Interviewer: The target is a head-tail connector protein from Hymenobacter, possibly just one domain of it: MPLPITLADAKAQCRIPDRDTAEDALLQSYLVVAGAVFEKLSKRSFDATGDEALTAGELAIAGQWLLLMVAHLYDTRQPVITDVRAVSVEVPKTLDFLMDLIRVPSL

The starting binder is a nanobody: QVQLVESGGGLVRTGGSLRLSCAASGSSLIVYYMKWYRQAPGLQREWIATIRFTGSTKYASSVEGRFTGSRENEETVYLYLNNLEPEDTAVYYCEVGYFGSPESYWGQGTQVTVSS

A model of the two together, with the target as the first chain:
């Protein structure tokens, strides 16, 4: 399964009208960064199948995390990242509660 | 209109090799994954390989060690089929998924036939 949010969802989160396409490429770059950071932190991926797949509830939580992360990147005008394997972006601590619901905690 | 085209299928003898390719076009969105599947006559479609946006790959146990996926660019991947066996005879399909879209897209398939 691809990501649980669309480019239109990201634009709505950032209060950008649908017909305003001036920053579509930038927001797409932030979606890629947010997706890469999600996978690094959660150790989960959206394309996983079988026992490793996210549940419908986990996808909803992940979708909210992605939207808030994209909005954070947009609000702080983070640089465009060209190598997704090298992504190192500070994640707001206010998003930790969503991540903890997806990532199995260590005891 | 997203278009996804598989190619490179054909007839080979047991022990032979083929290179399949899958090319996506028609989207401004960035590719999240490209996956390979196959369907033999009378069987259900089987996942065989995933090539992710990071370049990372994963394989079904039935083909691991014999098949290798690689990413040529953001919209094109290859599947190298080595040491082919008659049981590998199938139509091979590619699936593409994108960042920023909940939908995925499929090609029409390319036939691989392995003779004894």
């Amino acid at each position: 399964m691809p990501l649980p949010i669309t480019l239109a969802d990201a634009k709505a989160q950032c209060r950008i009208p649908d017909r305003d396409t001036a920053e579509d490429a930038l927001l797409q770059s932030y979606l890629v960064v947010a997706g890469a950071v999600f996978e690094k932190l959660s150790k989960r991926s959206f394309d996983a199948t079988g026992d490793e797949a996210l549940t419908a509830g986990e996808l909803a939580i992940a979708g909210q995390w992605l939207l808030l992360m994209v909005a954070h990147l947009y609000d702080t005008r983070q640089p465009v990242i060209t190598d997704v394997r090298a992504v190192s972006v500070e994640v707001p601590k206010t998003l930790d509660f969503l991540m903890d619901l997806i990532r199995v905690p260590s005891l | 209109q997203v278009q996804l085209v598989e190619s490179g299928g054909g007839l080979v003898r047991t022990g032979g090799s083929l290179r399949l390719s899958c090319a996506a076009s028609g989207s401004s969105l960035i590719v999240y994954y490209m996956k390979w599947y196959r369907q033999a006559p009378g069987l259900q479609r089987e996942w065989i390989a995933t090539i992710r946006f990071t370049g990372s790959t994963k394989y079904a146990s039935s083909v691991e060690g014999r098949f290798t996926g690689s990413r040529e660019n953001e919209e094109t991947v290859y599947l190298y089929l080595n040491n082919l066996e008659p049981e590998d005879t199938a139509v091979y399909y590619c699936e593409v998924g994108y960042f920023g879209s909940p939908e995925s897209y499929w090609g029409q398939g390319t036939q691989v036939t392995v003779s004894s």

With each chain numbered sequentially, where is the site?

Designer: It spans the target's N-terminal residues, a helical surface from Gln28 to Glu39, and loops around Asp47 and Val84. All three binder CDR loops reach it. The structures and binding changes here are computed, not measured in a lab.

Interviewer: Take Tyr32Gln/Pro102Ser. In the binder's CDR1, Tyr32 packs against target Pro2, Leu3, Glu39, Phe46 and Asp47, hydrogen-bonding to Glu39 and the Phe46 backbone. In CDR3, Pro102 rests on target Thr6. Does this variant gain or lose affinity?

Designer: It is predicted to lose affinity. Gln32 holds only the target's first few residues, and Ser102 makes glancing contact. Glutamine probably cannot span the site as the ring does, though either substitution could contribute.

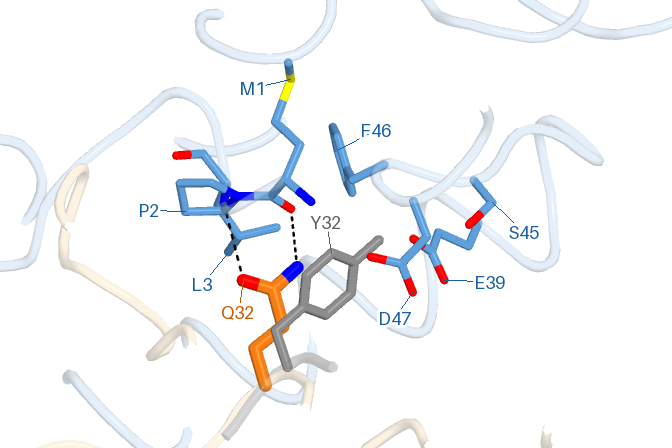
Tyr32Gln near target Leu3, Glu39 and Phe46, with the old side chain gray, the new one orange and the target blue. The close-ups each come from a single predicted structure, whose polar contacts are dashed; the discussion ignores those that don't recur across predictions.

Interviewer: In Lys35Tyr/Thr54Pro, the lysine hydrogen-bonds to the backbone of target Asp47, and CDR2's Thr54 lies against target Arg85. Which direction does binding move?

Designer: Sharply downward in the prediction, with no reliable placement of the binder. Tyrosine may crowd the interface, or proline may distort CDR2.

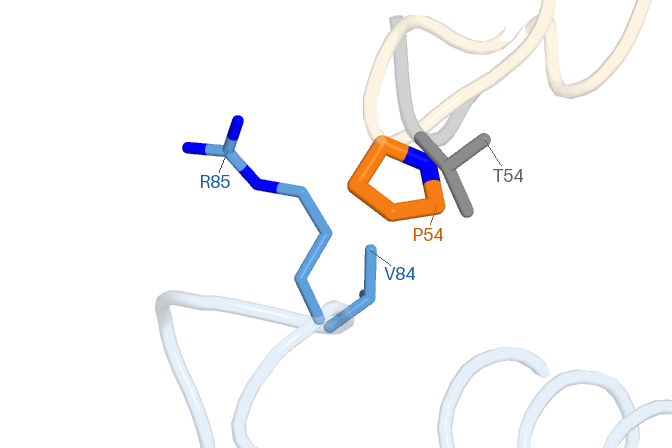
Thr54Pro, overlaid on the earlier pose, beside target Val84 and Arg85.

Interviewer: Thr54Ser/Glu103Ser changes that threonine again, plus a CDR3 glutamate that grazes target Pro2. What is the impact?

Designer: Predicted binding strength decreases. Ser54 only brushes Arg85, while Ser103 still grazes Pro2. The missing methyl group may cost some packing.

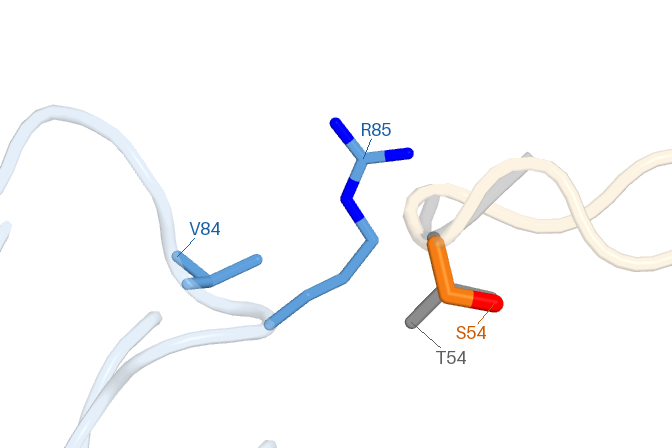
Thr54Ser beside target Val84 and Arg85.

Interviewer: Binder Lys58 forms a salt bridge with target Glu52, and Gly100 makes a backbone-to-backbone hydrogen bond with target Leu7. Would binding be better or worse after Lys58Ser/Gly100Lys?

Designer: Far worse, the model suggests, and it finds no convincing pose. Serine cannot keep the salt bridge, and lysine may not fit where the backbones meet.

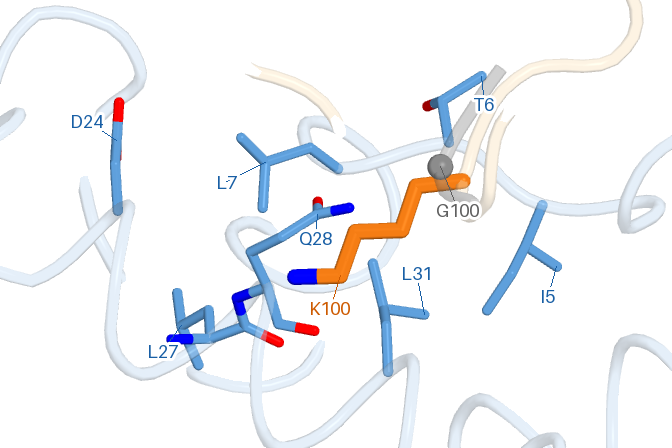
Gly100Lys, overlaid on the earlier pose, near target Leu7, Gln28 and Leu31.

Interviewer: Binder Tyr33 packs on target Pro2 and Asp47, while Arg52 forms salt bridges with target Glu39 and Asp47. Is Tyr33Phe/Arg52Ile a gain or a loss?

Designer: Seemingly a large loss, with no dependable complex predicted. Isoleucine leaves those carboxylates without their positive partner, a plausible cause, although Tyr33 also loses its hydroxyl.

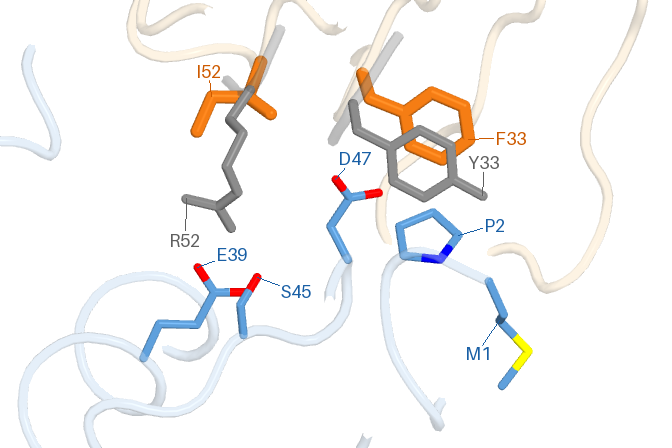
Tyr33Phe/Arg52Ile near target Pro2, Glu39 and Asp47.

Interviewer: Binder Leu29 leans on target Gln28, and Ser104 has no consistent contact. Does binding get worse or better with Leu29Asn/Ser104Thr?

Designer: Better, by the prediction, so this becomes the current lead. Asn29 keeps the packing and adds a hydrogen bond to Gln28, while Thr104 reaches target Pro2. Pairing amide with amide and adding a methyl against proline could both help.

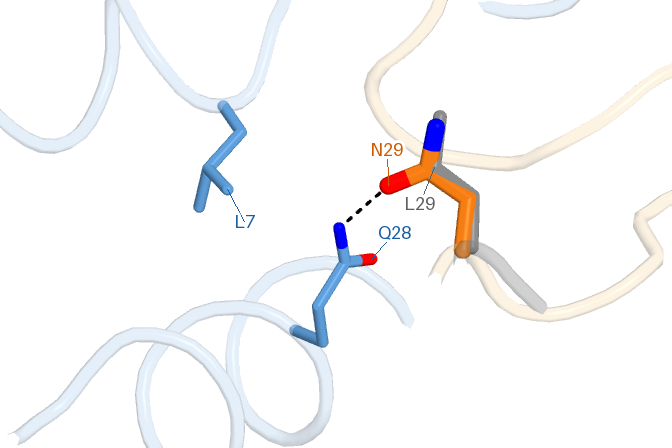
Leu29Asn near target Leu7 and Gln28.

Interviewer: In that lead, Ser101 skims target Pro2, and Pro102 now only skims Pro2 and Thr6. Does Ser101Ala/Pro102Arg gain or lose affinity?

Designer: It gains predicted affinity, and both substitutions join the current lead. Ala101 remains peripheral, but Arg102 packs on Thr6. Binder Tyr32 gains a hydrogen bond to target Asp47, and Phe99 a backbone one to target Gln28, so the loops may be better seated.

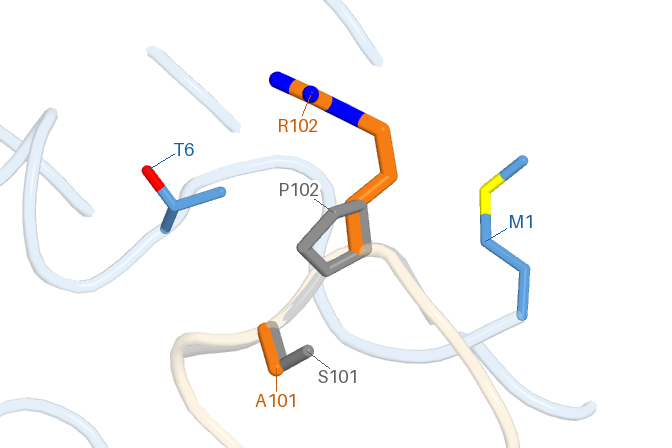
Ser101Ala/Pro102Arg near target Met1 and Thr6.

Interviewer: Asn29Val/Tyr32Leu replaces the asparagine against target Gln28 and the tyrosine bonded to target Glu39, Phe46 and Asp47. Which way does binding go?

Designer: Steeply downward, as modelled, leaving the pose uncertain. Neither new side chain can hydrogen-bond, which probably suits these polar partners poorly.

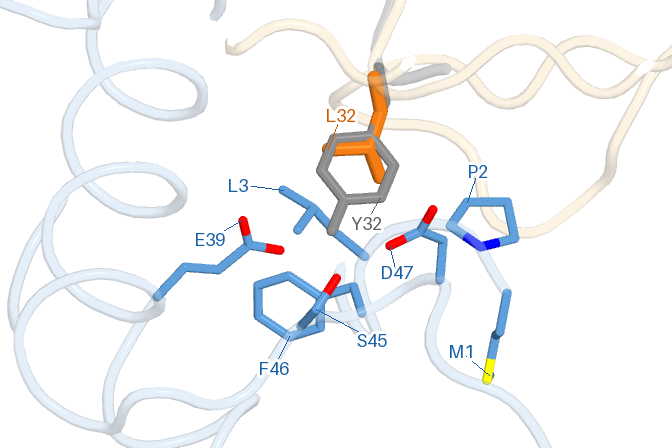
Tyr32Leu near target Leu3, Glu39, Phe46 and Asp47.

Interviewer: Tyr32Asp/Ala101Pro changes the same tyrosine and the alanine just touching target Pro2. What happens to binding strength?

Designer: It is predicted to fall greatly, and no trustworthy pose emerges. Aspartate would bring negative charge toward Glu39 and Asp47, and proline may constrain CDR3.

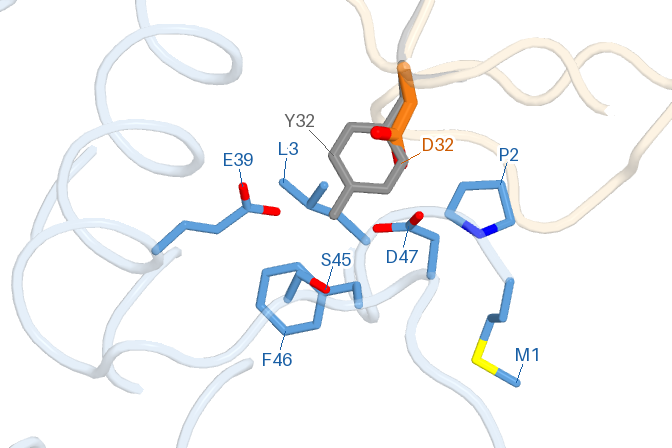
Tyr32Asp, overlaid on the earlier pose, near target Glu39, Phe46 and Asp47.

Interviewer: Arg52Lys/Gly100Asp alters the binder's link to target Glu39 and Asp47, and the glycine bonded to target Leu7. Would it bind better or worse?

Designer: Much worse, according to the prediction. Lys52 keeps the salt bridges and adds a hydrogen bond to target Ser45. Asp100 bonds to Gln28 instead of Leu7, while binder Asn29 and Phe99 lose contacts with Gln28. That points toward the glycine substitution, without isolating it.

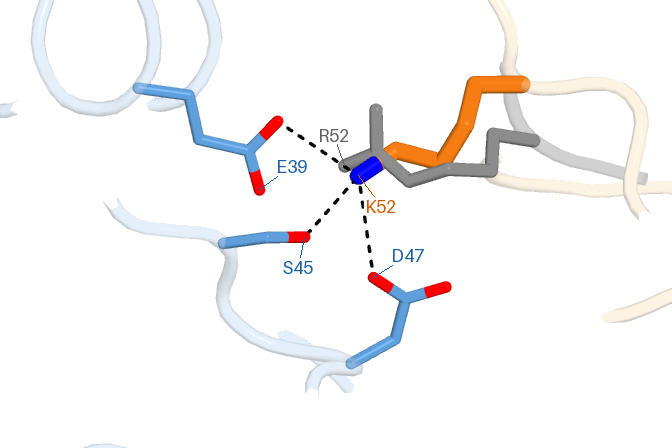
Arg52Lys near target Glu39, Ser45 and Asp47.

Interviewer: Binder Tyr33 now rests on target Asp47, and CDR2's Phe53 covers target Ala36, Glu39 and Val84. Is Tyr33Phe/Phe53Leu a gain or a loss?

Designer: A heavy predicted loss. Phe33 keeps Asp47 and adds target Met1 and Pro2, but Leu53 has no lasting contact. Leucine may be too short to bridge the helix and Val84.

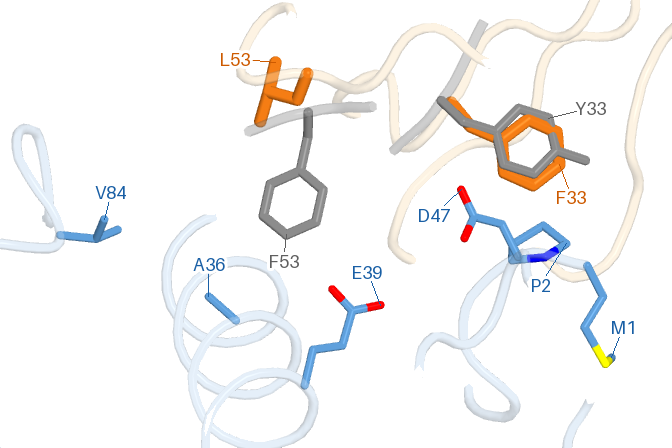
Tyr33Phe/Phe53Leu near target Pro2, Ala36, Asp47 and Val84.

Interviewer: Tyr32Glu/Tyr33Met replaces both CDR1 rings that contact target Asp47. Does binding get worse or better?

Designer: Far worse, most likely, as the model cannot settle on a pose. The aromatic packing is removed, and glutamate probably repels the target's acidic patch.

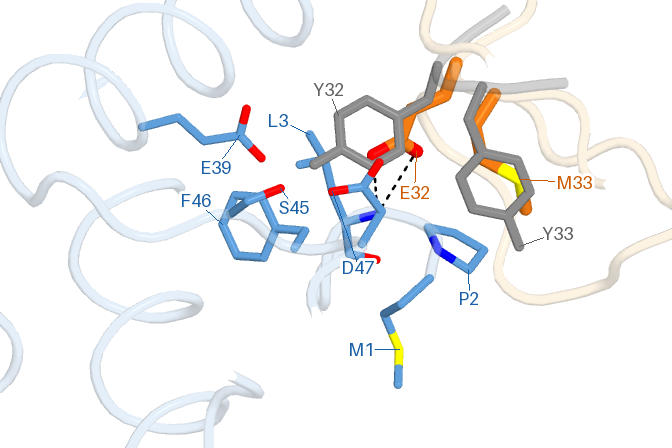
Tyr32Glu/Tyr33Met near target Pro2, Glu39 and Asp47.

Interviewer: Binder Thr54 now just brushes target Val84 and Arg85. Phe99 packs on target Leu3 and Val32, with its backbone bonded to Gln28. Does Thr54Asn/Phe99Leu gain or lose affinity?

Designer: It loses a great deal of predicted affinity. Asn54 makes no stable contact. Leu99 keeps the ring's partners and adds target Leu31, yet binder Tyr32 loses its packing on Glu39 and Phe46. The binder may shift, but the local contacts offer no clear explanation.

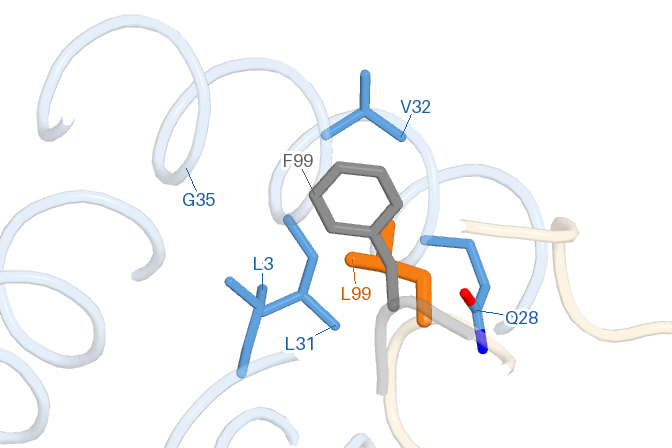
Phe99Leu near target Leu3, Leu31 and Val32.

Interviewer: Tyr33Ile/Gly100Thr changes the ring on target Asp47 and the glycine against target Leu7. Where does binding move?

Designer: Far downward in the model, without a credible pose. Both replacements branch close to the backbone, which could be especially awkward in the glycine's tight space.

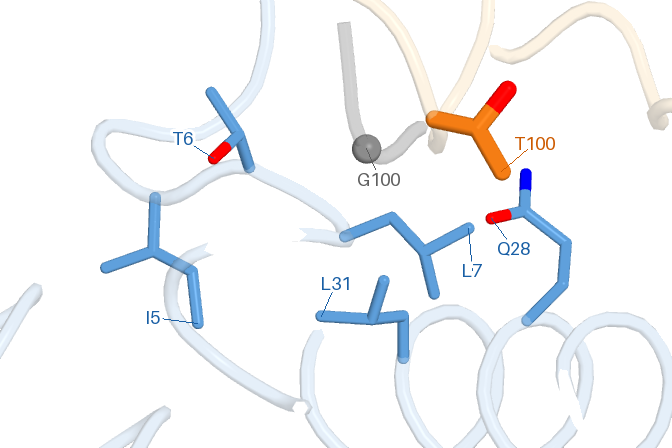
Gly100Thr, overlaid on the earlier pose, near target Thr6, Leu7 and Leu31.

Interviewer: Phe53Met/Phe99Leu replaces the binder's rings on target Ala36 and Val84, and on Leu3 and Val32. What is the impact?

Designer: Computed binding strength decreases sharply, and the binder's position is unresolved. Both replacements are hydrophobic, so these patches may need a ring's shape too.

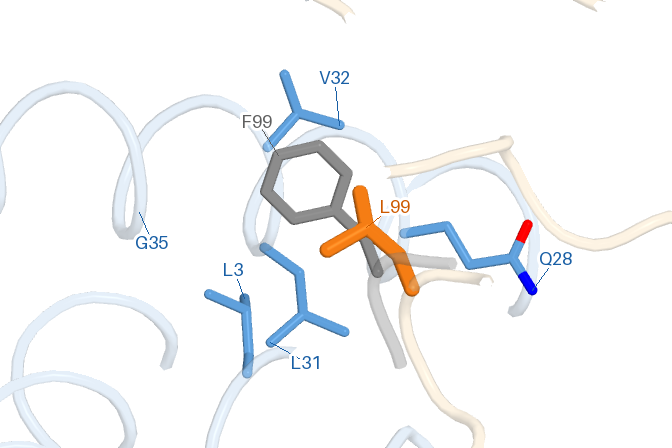
Phe99Leu near target Leu3, Gln28 and Val32.

Interviewer: Binder Thr50 lightly touches target Asp47, and Phe53 sits on Ala36, Glu39 and Val84. Is binding better or worse after Thr50Asp/Phe53Arg?

Designer: It is expected to be much worse. Asp50 puts like charge beside Asp47, Arg53 merely grazes target Val32 and Val84, and binder Tyr32 loses hydrogen bonds. Repulsion and lost packing may both contribute.

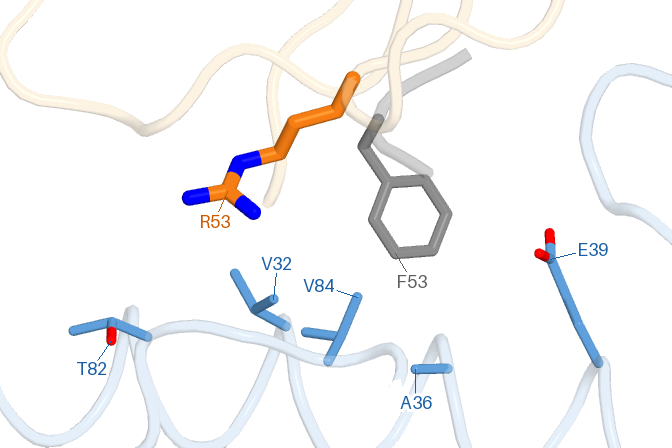
Phe53Arg near target Val32, Ala36 and Val84.

Interviewer: Tyr32His/Phe99Leu changes the binder's rings that share target Leu3. A gain or a loss?

Designer: Apparently a large loss, with no firm pose predicted. Histidine is aromatic but may lack tyrosine's reach, though Leu99 could also be responsible.

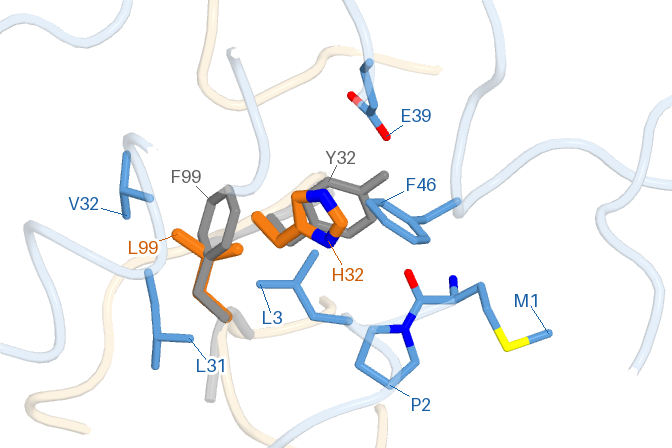
Tyr32His/Phe99Leu near target Leu3, Val32, Glu39 and Phe46.

Interviewer: Binder Gly100 bonds to target Leu7, and Arg102 packs on Thr6. Does binding get worse or better with Gly100Ile/Arg102Asp?

Designer: Much worse, the prediction says. Ile100 packs on target Gln28, Leu31 and Val32 but loses the backbone bond, and Asp102 hardly reaches Met1. Binder Asn29 and Ile30 come off Gln28, suggesting that the added bulk displaces CDR1.

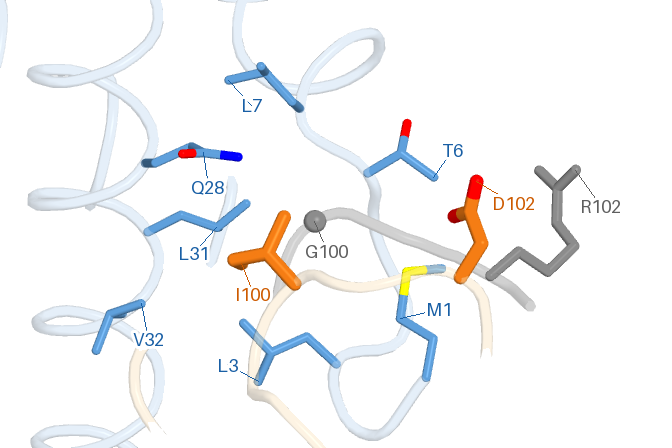
Gly100Ile/Arg102Asp near target Thr6, Leu7, Gln28 and Leu31.

Interviewer: In CDR2, Thr54 brushes target Val84 and Arg85, while Ser56 has no regular partner. Does Thr54Asp/Ser56Glu gain or lose affinity?

Designer: It is predicted to gain affinity and becomes the current lead. Asp54 still only brushes those residues, and Glu56 stays unengaged. Binder Lys58 trades target Glu52 for a salt bridge with Asp47 and a hydrogen bond to Ser45, and Tyr32 adds a bond to the Asp47 backbone. The benefit may be indirect, since the new residues' own contacts don't explain it.

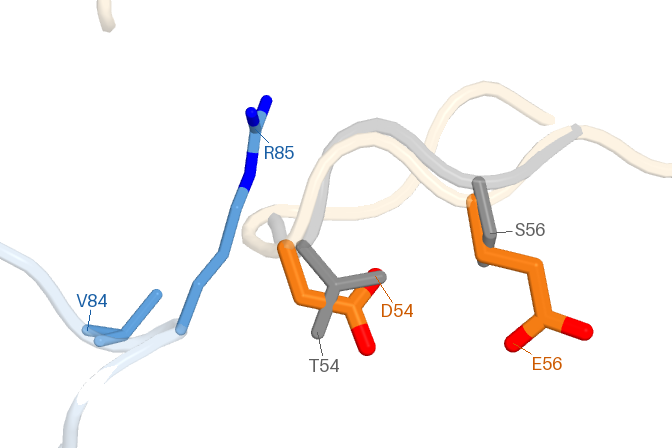
Thr54Asp/Ser56Glu near target Val84 and Arg85.

Interviewer: Which design is best overall?

Designer: That one, carrying Leu29Asn/Thr54Asp/Ser56Glu/Ser101Ala/Pro102Arg/Ser104Thr. It is predicted to bind far better than the start, with a confidently modelled interface. Its sequence is: QVQLVESGGGLVRTGGSLRLSCAASGSSNIVYYMKWYRQAPGLQREWIATIRFDGETKYASSVEGRFTGSRENEETVYLYLNNLEPEDTAVYYCEVGYFGARETYWGQGTQVTVSS

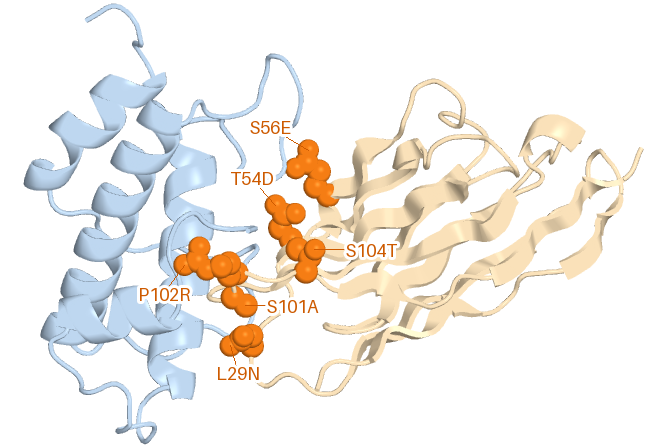
The final complex, with the target pale blue, the binder pale orange and side chains that differ from the start as orange spheres.

Interviewer: So what does this target want from a binder?

Designer: The substitutions came in pairs, so individual roles are inferred. The predictions favor binder Tyr32, whose ring and hydroxyl span the target's N-terminus and acidic patch, with Tyr33 beside it. They favor positive side chains at binder positions 52 and 58 facing that patch, Phe53 on target Ala36 and Val84, and Ile30 and Phe99 on target Val32. Glycine at binder position 100 appears to let the backbone reach target Leu7.

The edges offer more freedom. There the predictions favor binder Asn29 against target Gln28, Ala101, Arg102 and Thr104 by the target's N-terminus, and the acidic pair at binder positions 54 and 56. They disfavor replacing the central aromatic rings, adding a side chain at position 100, and placing negative charge at binder position 32 or 50, close to target Asp47.